User: The target is the plasmid stabilization protein from Candidatus Kaiserbacteria.

Target sequence: MKLRLIPQATQDLHDIRAYLVPHSSSGAEHVRLAIESTIDLLALFPGIARNTDIEDVRVILVTSYPYLVYHRLTKKEVVVIHVRHSSRDFPTSSELERQ

Starting nanobody, numbered sequentially along the chain: QVQLQESGGGLVQAGGSLRLSCAASERLSSLLAVGWFRQGPGKEREFAAAINLKKDKTYYADSVKGRFTISRDNDKNTVYLQMNSLKPDDTAVYYCAARREGDSRPRYGGEYLDYWGQGTQVTVSS

Modelled complex:
Amino acid sequence: MKLRLIPQATQDLHDIRAYLVPHSSSGAEHVRLAIESTIDLLALFPGIARNTDIEDVRVILVTSYPYLVYHRLTKKEVVVIHVRHSSRDFPTSSELERQ
Amino acid sequence: QVQLQESGGGLVQAGGSLRLSCAASERLSSLLAVGWFRQGPGKEREFAAAINLKKDKTYYADSVKGRFTISRDNDKNTVYLQMNSLKPDDTAVYYCAARREGDSRPRYGGEYLDYWGQGTQVTVSS
Repeated sequence: MKLRLIPQATQDLHDIRAYLVPHSSSGAEHVRLAIESTIDLLALFPGIARNTDIEDVRVILVTSYPYLVYHRLTKKEVVVIHVRHSSRDFPTSSELERQ
Repeated sequence: QVQLQESGGGLVQAGGSLRLSCAASERLSSLLAVGWFRQGPGKEREFAAAINLKKDKTYYADSVKGRFTISRDNDKNTVYLQMNSLKPDDTAVYYCAARREGDSRPRYGGEYLDYWGQGTQVTVSS
């Protein structure tokens, strides 16, 4: 399947990096690579993700790090809508709606 | 239609090793990816390992990382799962699954590997 990040998901990745780099730039790079690898795997095997309570929104835990990738499946695409630290509350319906 | 056949399962003591094989009915070059999934007693099926056959990139679940290695042999149309340092929690039926390049994605909310093997039992004794 093709992979697409909506602007919010791209901003989430930027925010994660901005938070992590001051603490450890090598740690920030490891997290970035882990997120990227998990998203790549998701495009190969979309069925590995779990459903959420929000219709058409699915979630997968990032390998080795406490981040969640929220996404939708279309006919041809995996659409990444949010990447969040797993200690945060589940996103609201408005945060997960297509924009 | 891709047919997949797993083999190599069995009974092994904790700390031991097994190698699983997933033989495909067509050339691996016609496939996008092969993955290994497992279902333990009373548990849901979970991802264990996968390989992107076009990029030779591998992926592992945290529970198996560092212990399991996925590999391929194009001449034999076979993908392997080398399982080392086995634990009782690794006891499961292991399935291989393949995704073919150009196939339609699964429907919303559904299970979504294109082709599945029959499964092979792995039992790790204490």

All structures and binding effects here are predicted from modelled interfaces, not measured.

Binder E111, in CDR3, has no steady contact with the target. Would E111D hurt binding?

Advisor: No, it likely has no real effect. D111 makes no steady contact either, so shortening this acidic side chain probably matters little, though binder Y59 loses touch with target S37. The starting design remains the reference.

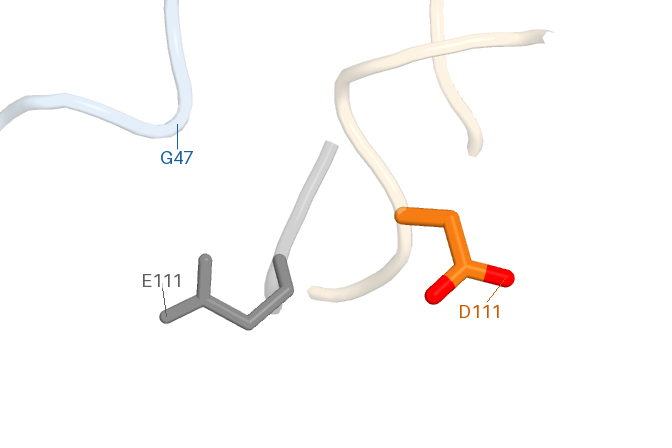
E111D near target G47, with the old side chain gray, the new one orange and target residues blue. Here and below, any dashes link polar atoms that lie close in one sampled model; only those that persist from model to model count as bonds in the text.

User: Binder N52, in CDR2, rests against target L44. Is N52Y tolerated without loss of affinity?

Advisor: No, affinity is predicted to fall, so N52 stays. Tyrosine still meets L44 but finds no new partner, and its ring may be too bulky here.

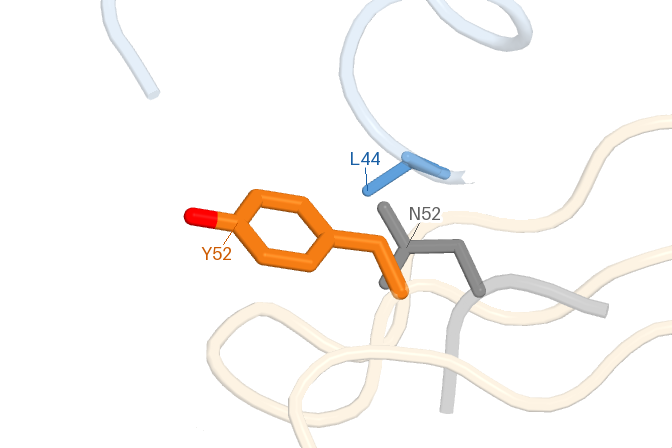
N52Y beside target L44.

User: Binder Y108, in CDR3, has no stable target contact. Does Y108T increase binding, decrease it or leave it unchanged?

Advisor: Predicted binding is about unchanged, and the reference stands. T108 also lacks a steady partner, while binder Y112 picks up target P46. The ring at 108 seems dispensable.

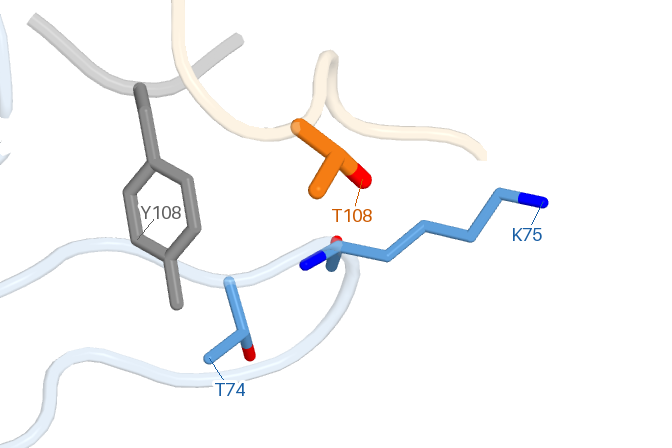
Y108T near target T74 and K75, with the old binder laid onto the new pose.

User: Would Y108L, at that same unengaged position, hurt how the binder sticks?

Advisor: No, little change is expected, so Y108 stays. Leucine reaches target L73, and binder Y112 meets target M1, but these added contacts bring no evident benefit.

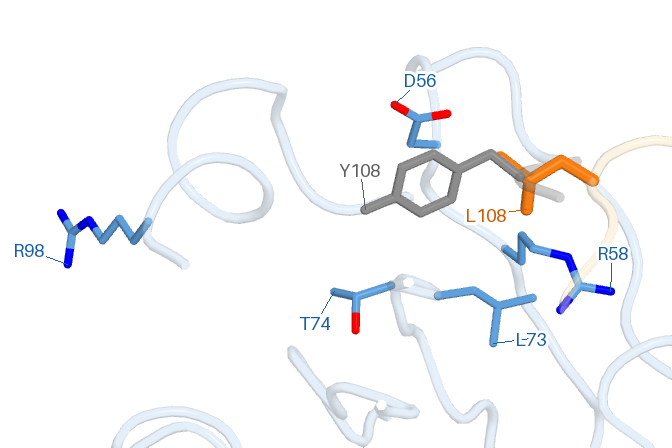
Y108L with target D56, R58, L73, T74 and R98.

User: Binder A33, in CDR1, sits against target L44 and F45. Is A33F tolerated?

Advisor: No, the predicted loss of affinity is large, and A33 stays. The mutant cannot be placed reliably on the target, so its contacts are unknown. Alanine probably fills a space too tight for a phenyl ring.

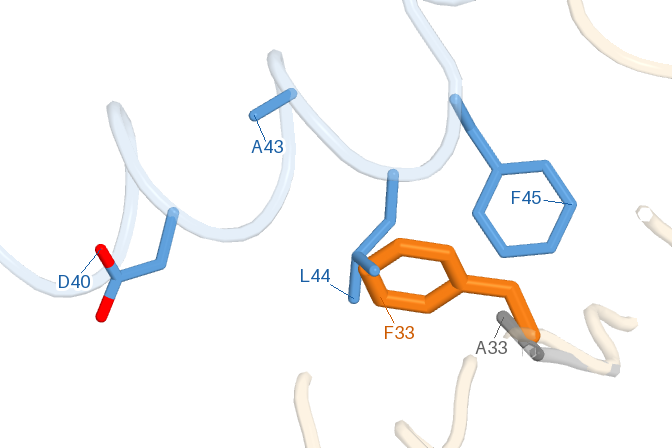
A33F laid onto the earlier design's pose, with target D40, A43, L44 and F45.

User: Its CDR1 neighbor L32 leans on target L44. How would you classify the effect of L32G?

Advisor: Predicted binding decreases, so the reference keeps L32. Glycine holds no steady contact. Removing the side chain likely costs hydrophobic packing and may loosen the loop.

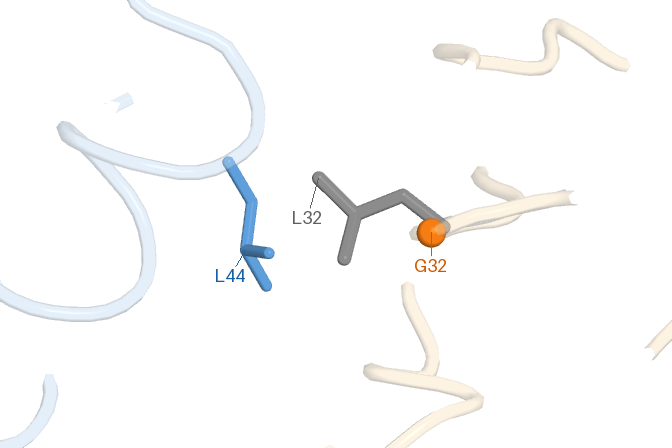
L32G beside target L44.

User: Binder R105, in CDR3, only grazes target K75. Would R105L hurt binding?

Advisor: No, it should help, and this mutant becomes the reference. L105 lies against target M1 and P46, and its backbone hydrogen-bonds to that of K75. Elsewhere, binder E44 forms a salt bridge with target R50, and binder D62 settles against target S64. Leucine plausibly suits the nonpolar neighbors and removes a positive charge near K75, although binder R107 now approaches that lysine.

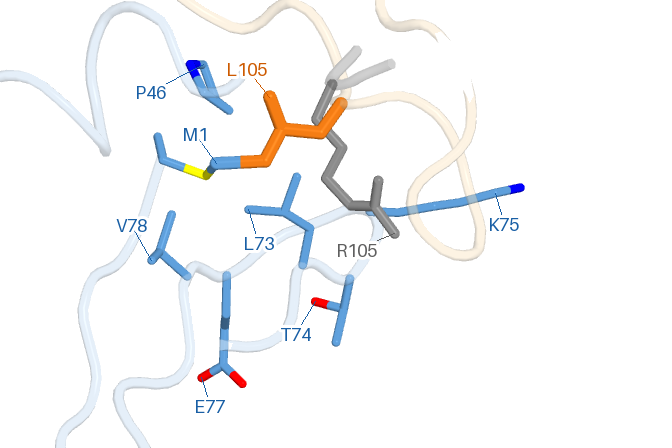
R105L with target M1, P46, L73, K75 and E77.

User: Binder N52 touches target L44, and binder Y59, also in CDR2, lies along target S37, D40, L41 and L44. Are N52Y and Y59W tolerated together?

Advisor: No, predicted affinity drops sharply, and neither is kept. Both positions retain those contacts, W59 adds hydrogen bonds to the side chain and backbone of S37, and binder R107 moves away from target K75. None of that explains the loss, though two larger rings may crowd the target helix. N52Y is already unfavorable alone, and the share due to Y59W is unknown.

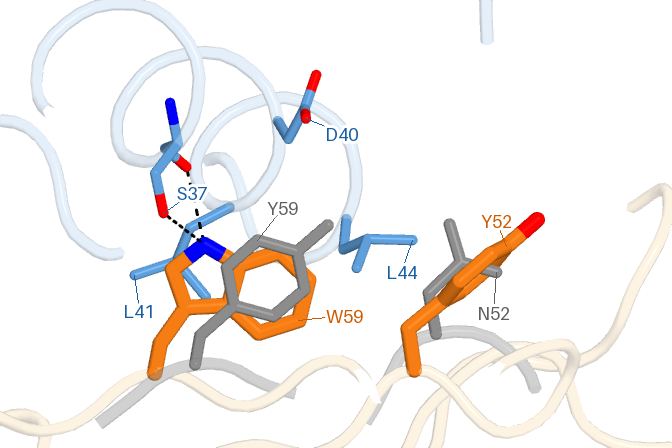
N52Y and Y59W with target S37, D40, L41 and L44.

User: Binder L32 still contacts target L44. Does L32E raise binding, lower it or leave it unchanged?

Advisor: It lowers predicted binding, so the reference stands. E32 still touches L44, and binder R107 leaves the vicinity of target K75. A carboxylate with no charged partner is probably a poor substitute for leucine against a hydrophobic residue.

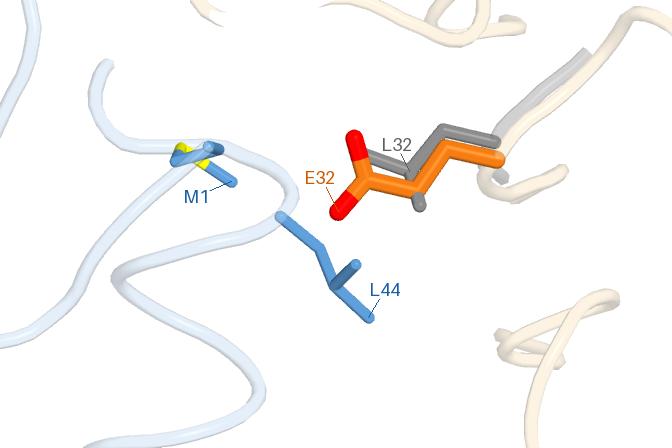
L32E with target M1 and L44.

User: In the reference, binder D114 in CDR3 touches target F45. Would D114V weaken binding?

Advisor: No, it is predicted to help, and it joins R105L in the reference. V114 has no steady contact itself, but binder R99 now meets target F45, binder P106 meets target P46, and binder R107 is no longer close to target K75. The benefit may be indirect, with CDR3 settling better once the charge beside F45 is gone.

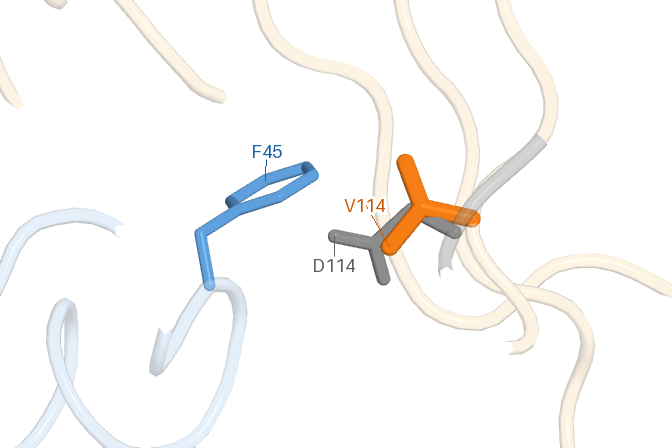
D114V near target F45.

User: Binder L105 now touches target M1 and E77 and keeps its backbone bond to K75. Is L105F tolerated?

Advisor: Yes, with predicted affinity about unchanged, so L105 stays. F105 contacts target K76 instead. Binder Y112 gains target P46 and L73, while binder P106 loses P46, so the changes may simply cancel.

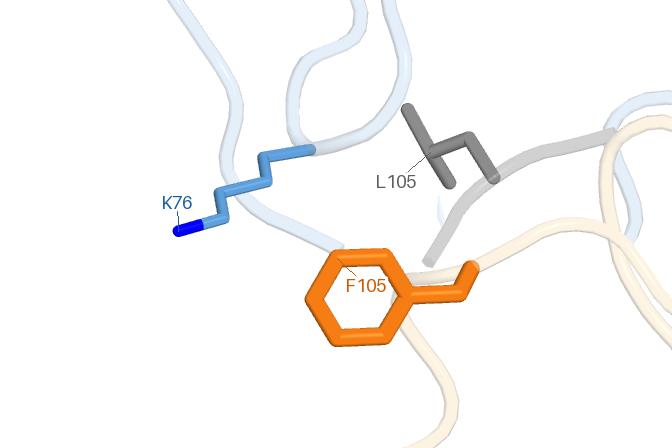
L105F beside target K76, with the old binder laid onto the new pose.

User: Binder R99, in CDR3, hydrogen-bonds to the backbone of target L44 and lies against F45. How would you classify R99Q?

Advisor: Predicted binding is greatly decreased, and R99 stays. Glutamine keeps the hydrogen bond but loses F45. Binder V114 picks up that ring, while binder P106 loses target P46. Arginine's long side chain apparently supplies packing that the hydrogen bond cannot replace.

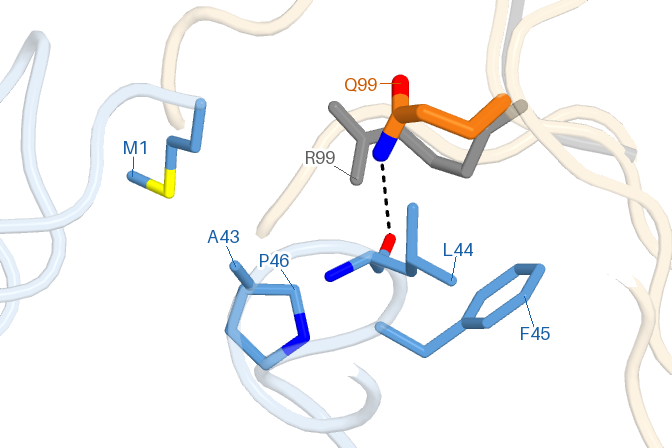
R99Q with target M1, A43, L44, F45 and P46.

User: Binder P106, in CDR3, rests on target P46. Would P106L hurt binding?

Advisor: No, it should improve it, and the mutation enters the reference. L106 only brushes target L73, T74 and K75, but binder Y112 gains contact with target P46 and R58, including a hydrogen bond to R58. Replacing the rigid proline may let the loop position Y112 better.

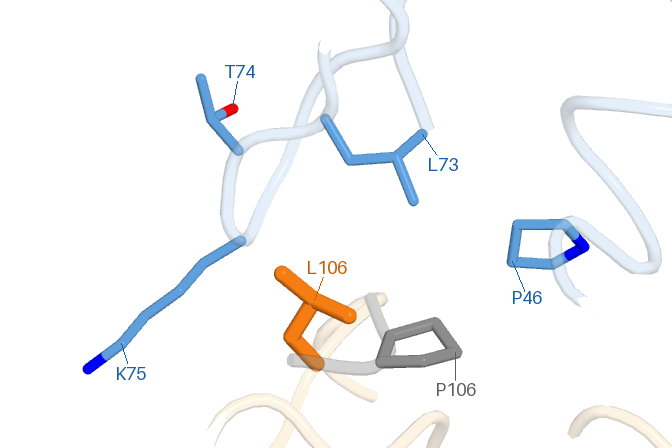
P106L with target P46, L73, T74 and K75.

User: Binder V34, in CDR1, hardly reaches target F45. Is V34I tolerated without loss of affinity?

Advisor: Yes, expected affinity is about the same, and V34 stays. Isoleucine is just as marginal to F45, so its extra carbon probably adds little. Binder S104 gains contact with target K75, to no clear effect.

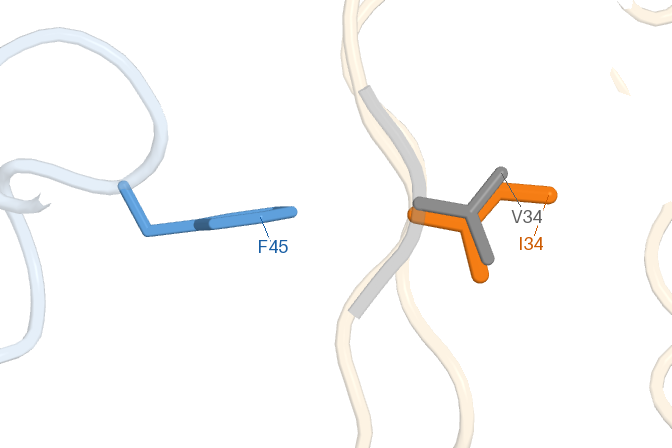
V34I near target F45.

User: Binder G35, next along CDR1, also just skims target F45. Is binding increased, decreased or unchanged with G35V?

Advisor: It is predicted to decrease greatly, so G35 stays. No reliable bound arrangement emerges, leaving no contacts to interpret. Glycine may matter because its lack of a side chain leaves room for F45.

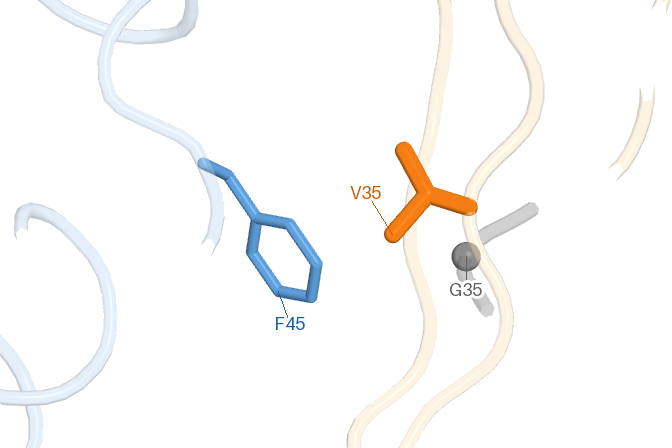
G35V laid onto the earlier design's pose, with target F45.

User: Binder A33 still sits against target L44 and F45. Would A33M hurt binding?

Advisor: Yes, it is predicted to hurt badly, and A33 stays. Methionine touches both residues, while binder R99 gains packing with L44 but loses a hydrogen bond to the backbone of target A43. Together with A33F, this suggests that even a flexible large side chain fits poorly.

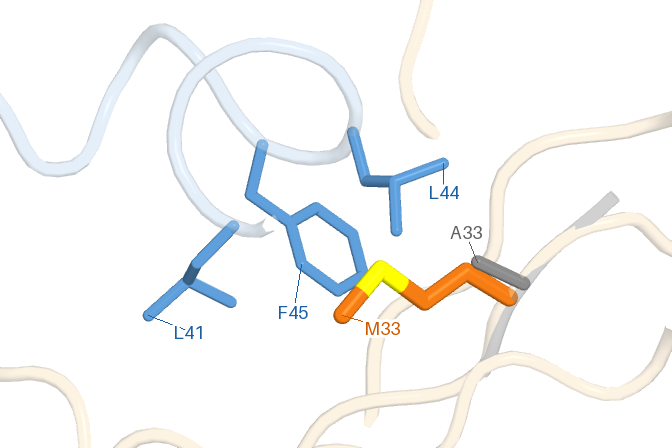
A33M with target L41, L44 and F45.

User: Binder L32 contacts target L44, and binder S104 in CDR3 only grazes target K75. Are L32E and S104D tolerated together?

Advisor: Yes, predicted affinity even improves, and both enter the reference. E32 keeps L44 and forms a salt bridge with target K2. D104 lies against target K75 and forms salt bridges with K75 and K76. Binder R99, L105 and L106 gain contact with target L44, K2 and T74, respectively, while R99 loses its bond to target A43 and binder Y112 its packing against target R58.

Charge pairing with the lysines is the likely reason. L32E alone is unfavorable in an earlier reference, where it lacks the K2 bridge, but the background differs and S104D never appears alone, so neither can take sole credit.

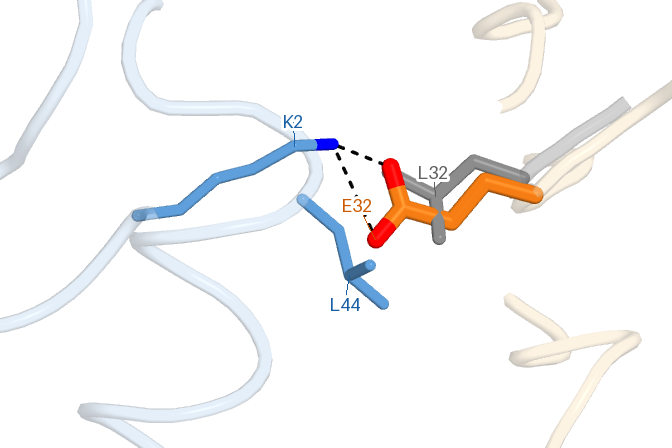
L32E with target K2 and L44.

User: Which design is best overall?

Advisor: It carries L32E, S104D, R105L, P106L and D114V. It is predicted to bind far better than the start, and its interface is modelled with confidence.

Final sequence: QVQLQESGGGLVQAGGSLRLSCAASERLSSLEAVGWFRQGPGKEREFAAAINLKKDKTYYADSVKGRFTISRDNDKNTVYLQMNSLKPDDTAVYYCAARREGDDLLRYGGEYLVYWGQGTQVTVSS

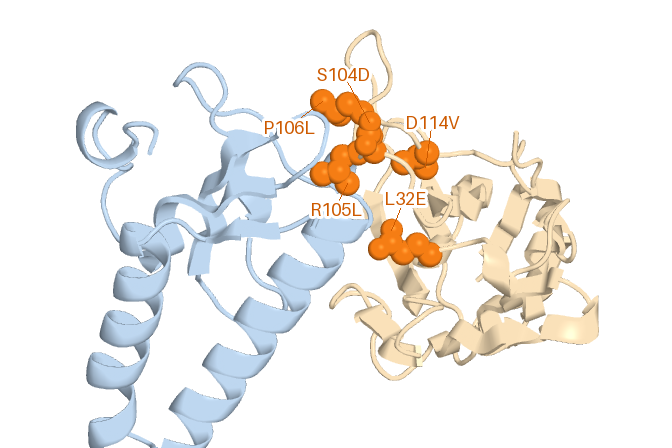
The final complex, with the target pale blue, the binder pale orange and side chains that differ from the start as orange spheres.

User: What does this target want from a binder?

Advisor: The predictions favor a close fit around the target's hydrophobic L41, L44, F45 and I48. On the binder, that means small residues at A33 and G35 and the long arginine at R99. Binder F37, F47, A50, N52 and Y59 complete this surface, with V114 also touching F45 in the final design. In the framework, D62 and K65 hydrogen-bond to target S64, and E44 pairs with target R50, though no mutant tests these contacts.

Around target L73 to E77, the predictions favor leucines at binder 105 and 106, whose backbones both end up bonded to K75. Phenylalanine does about as well at 105. Acidic residues at binder 32 and 104 are favored together, facing target K2, K75 and K76. The changes tried at binder 34, 108 and 111 matter little.

They disfavor bulk at binder 33 or 35, tyrosine at 52 with or without tryptophan at 59, glutamine at 99, and glycine or an unpaired acid at 32.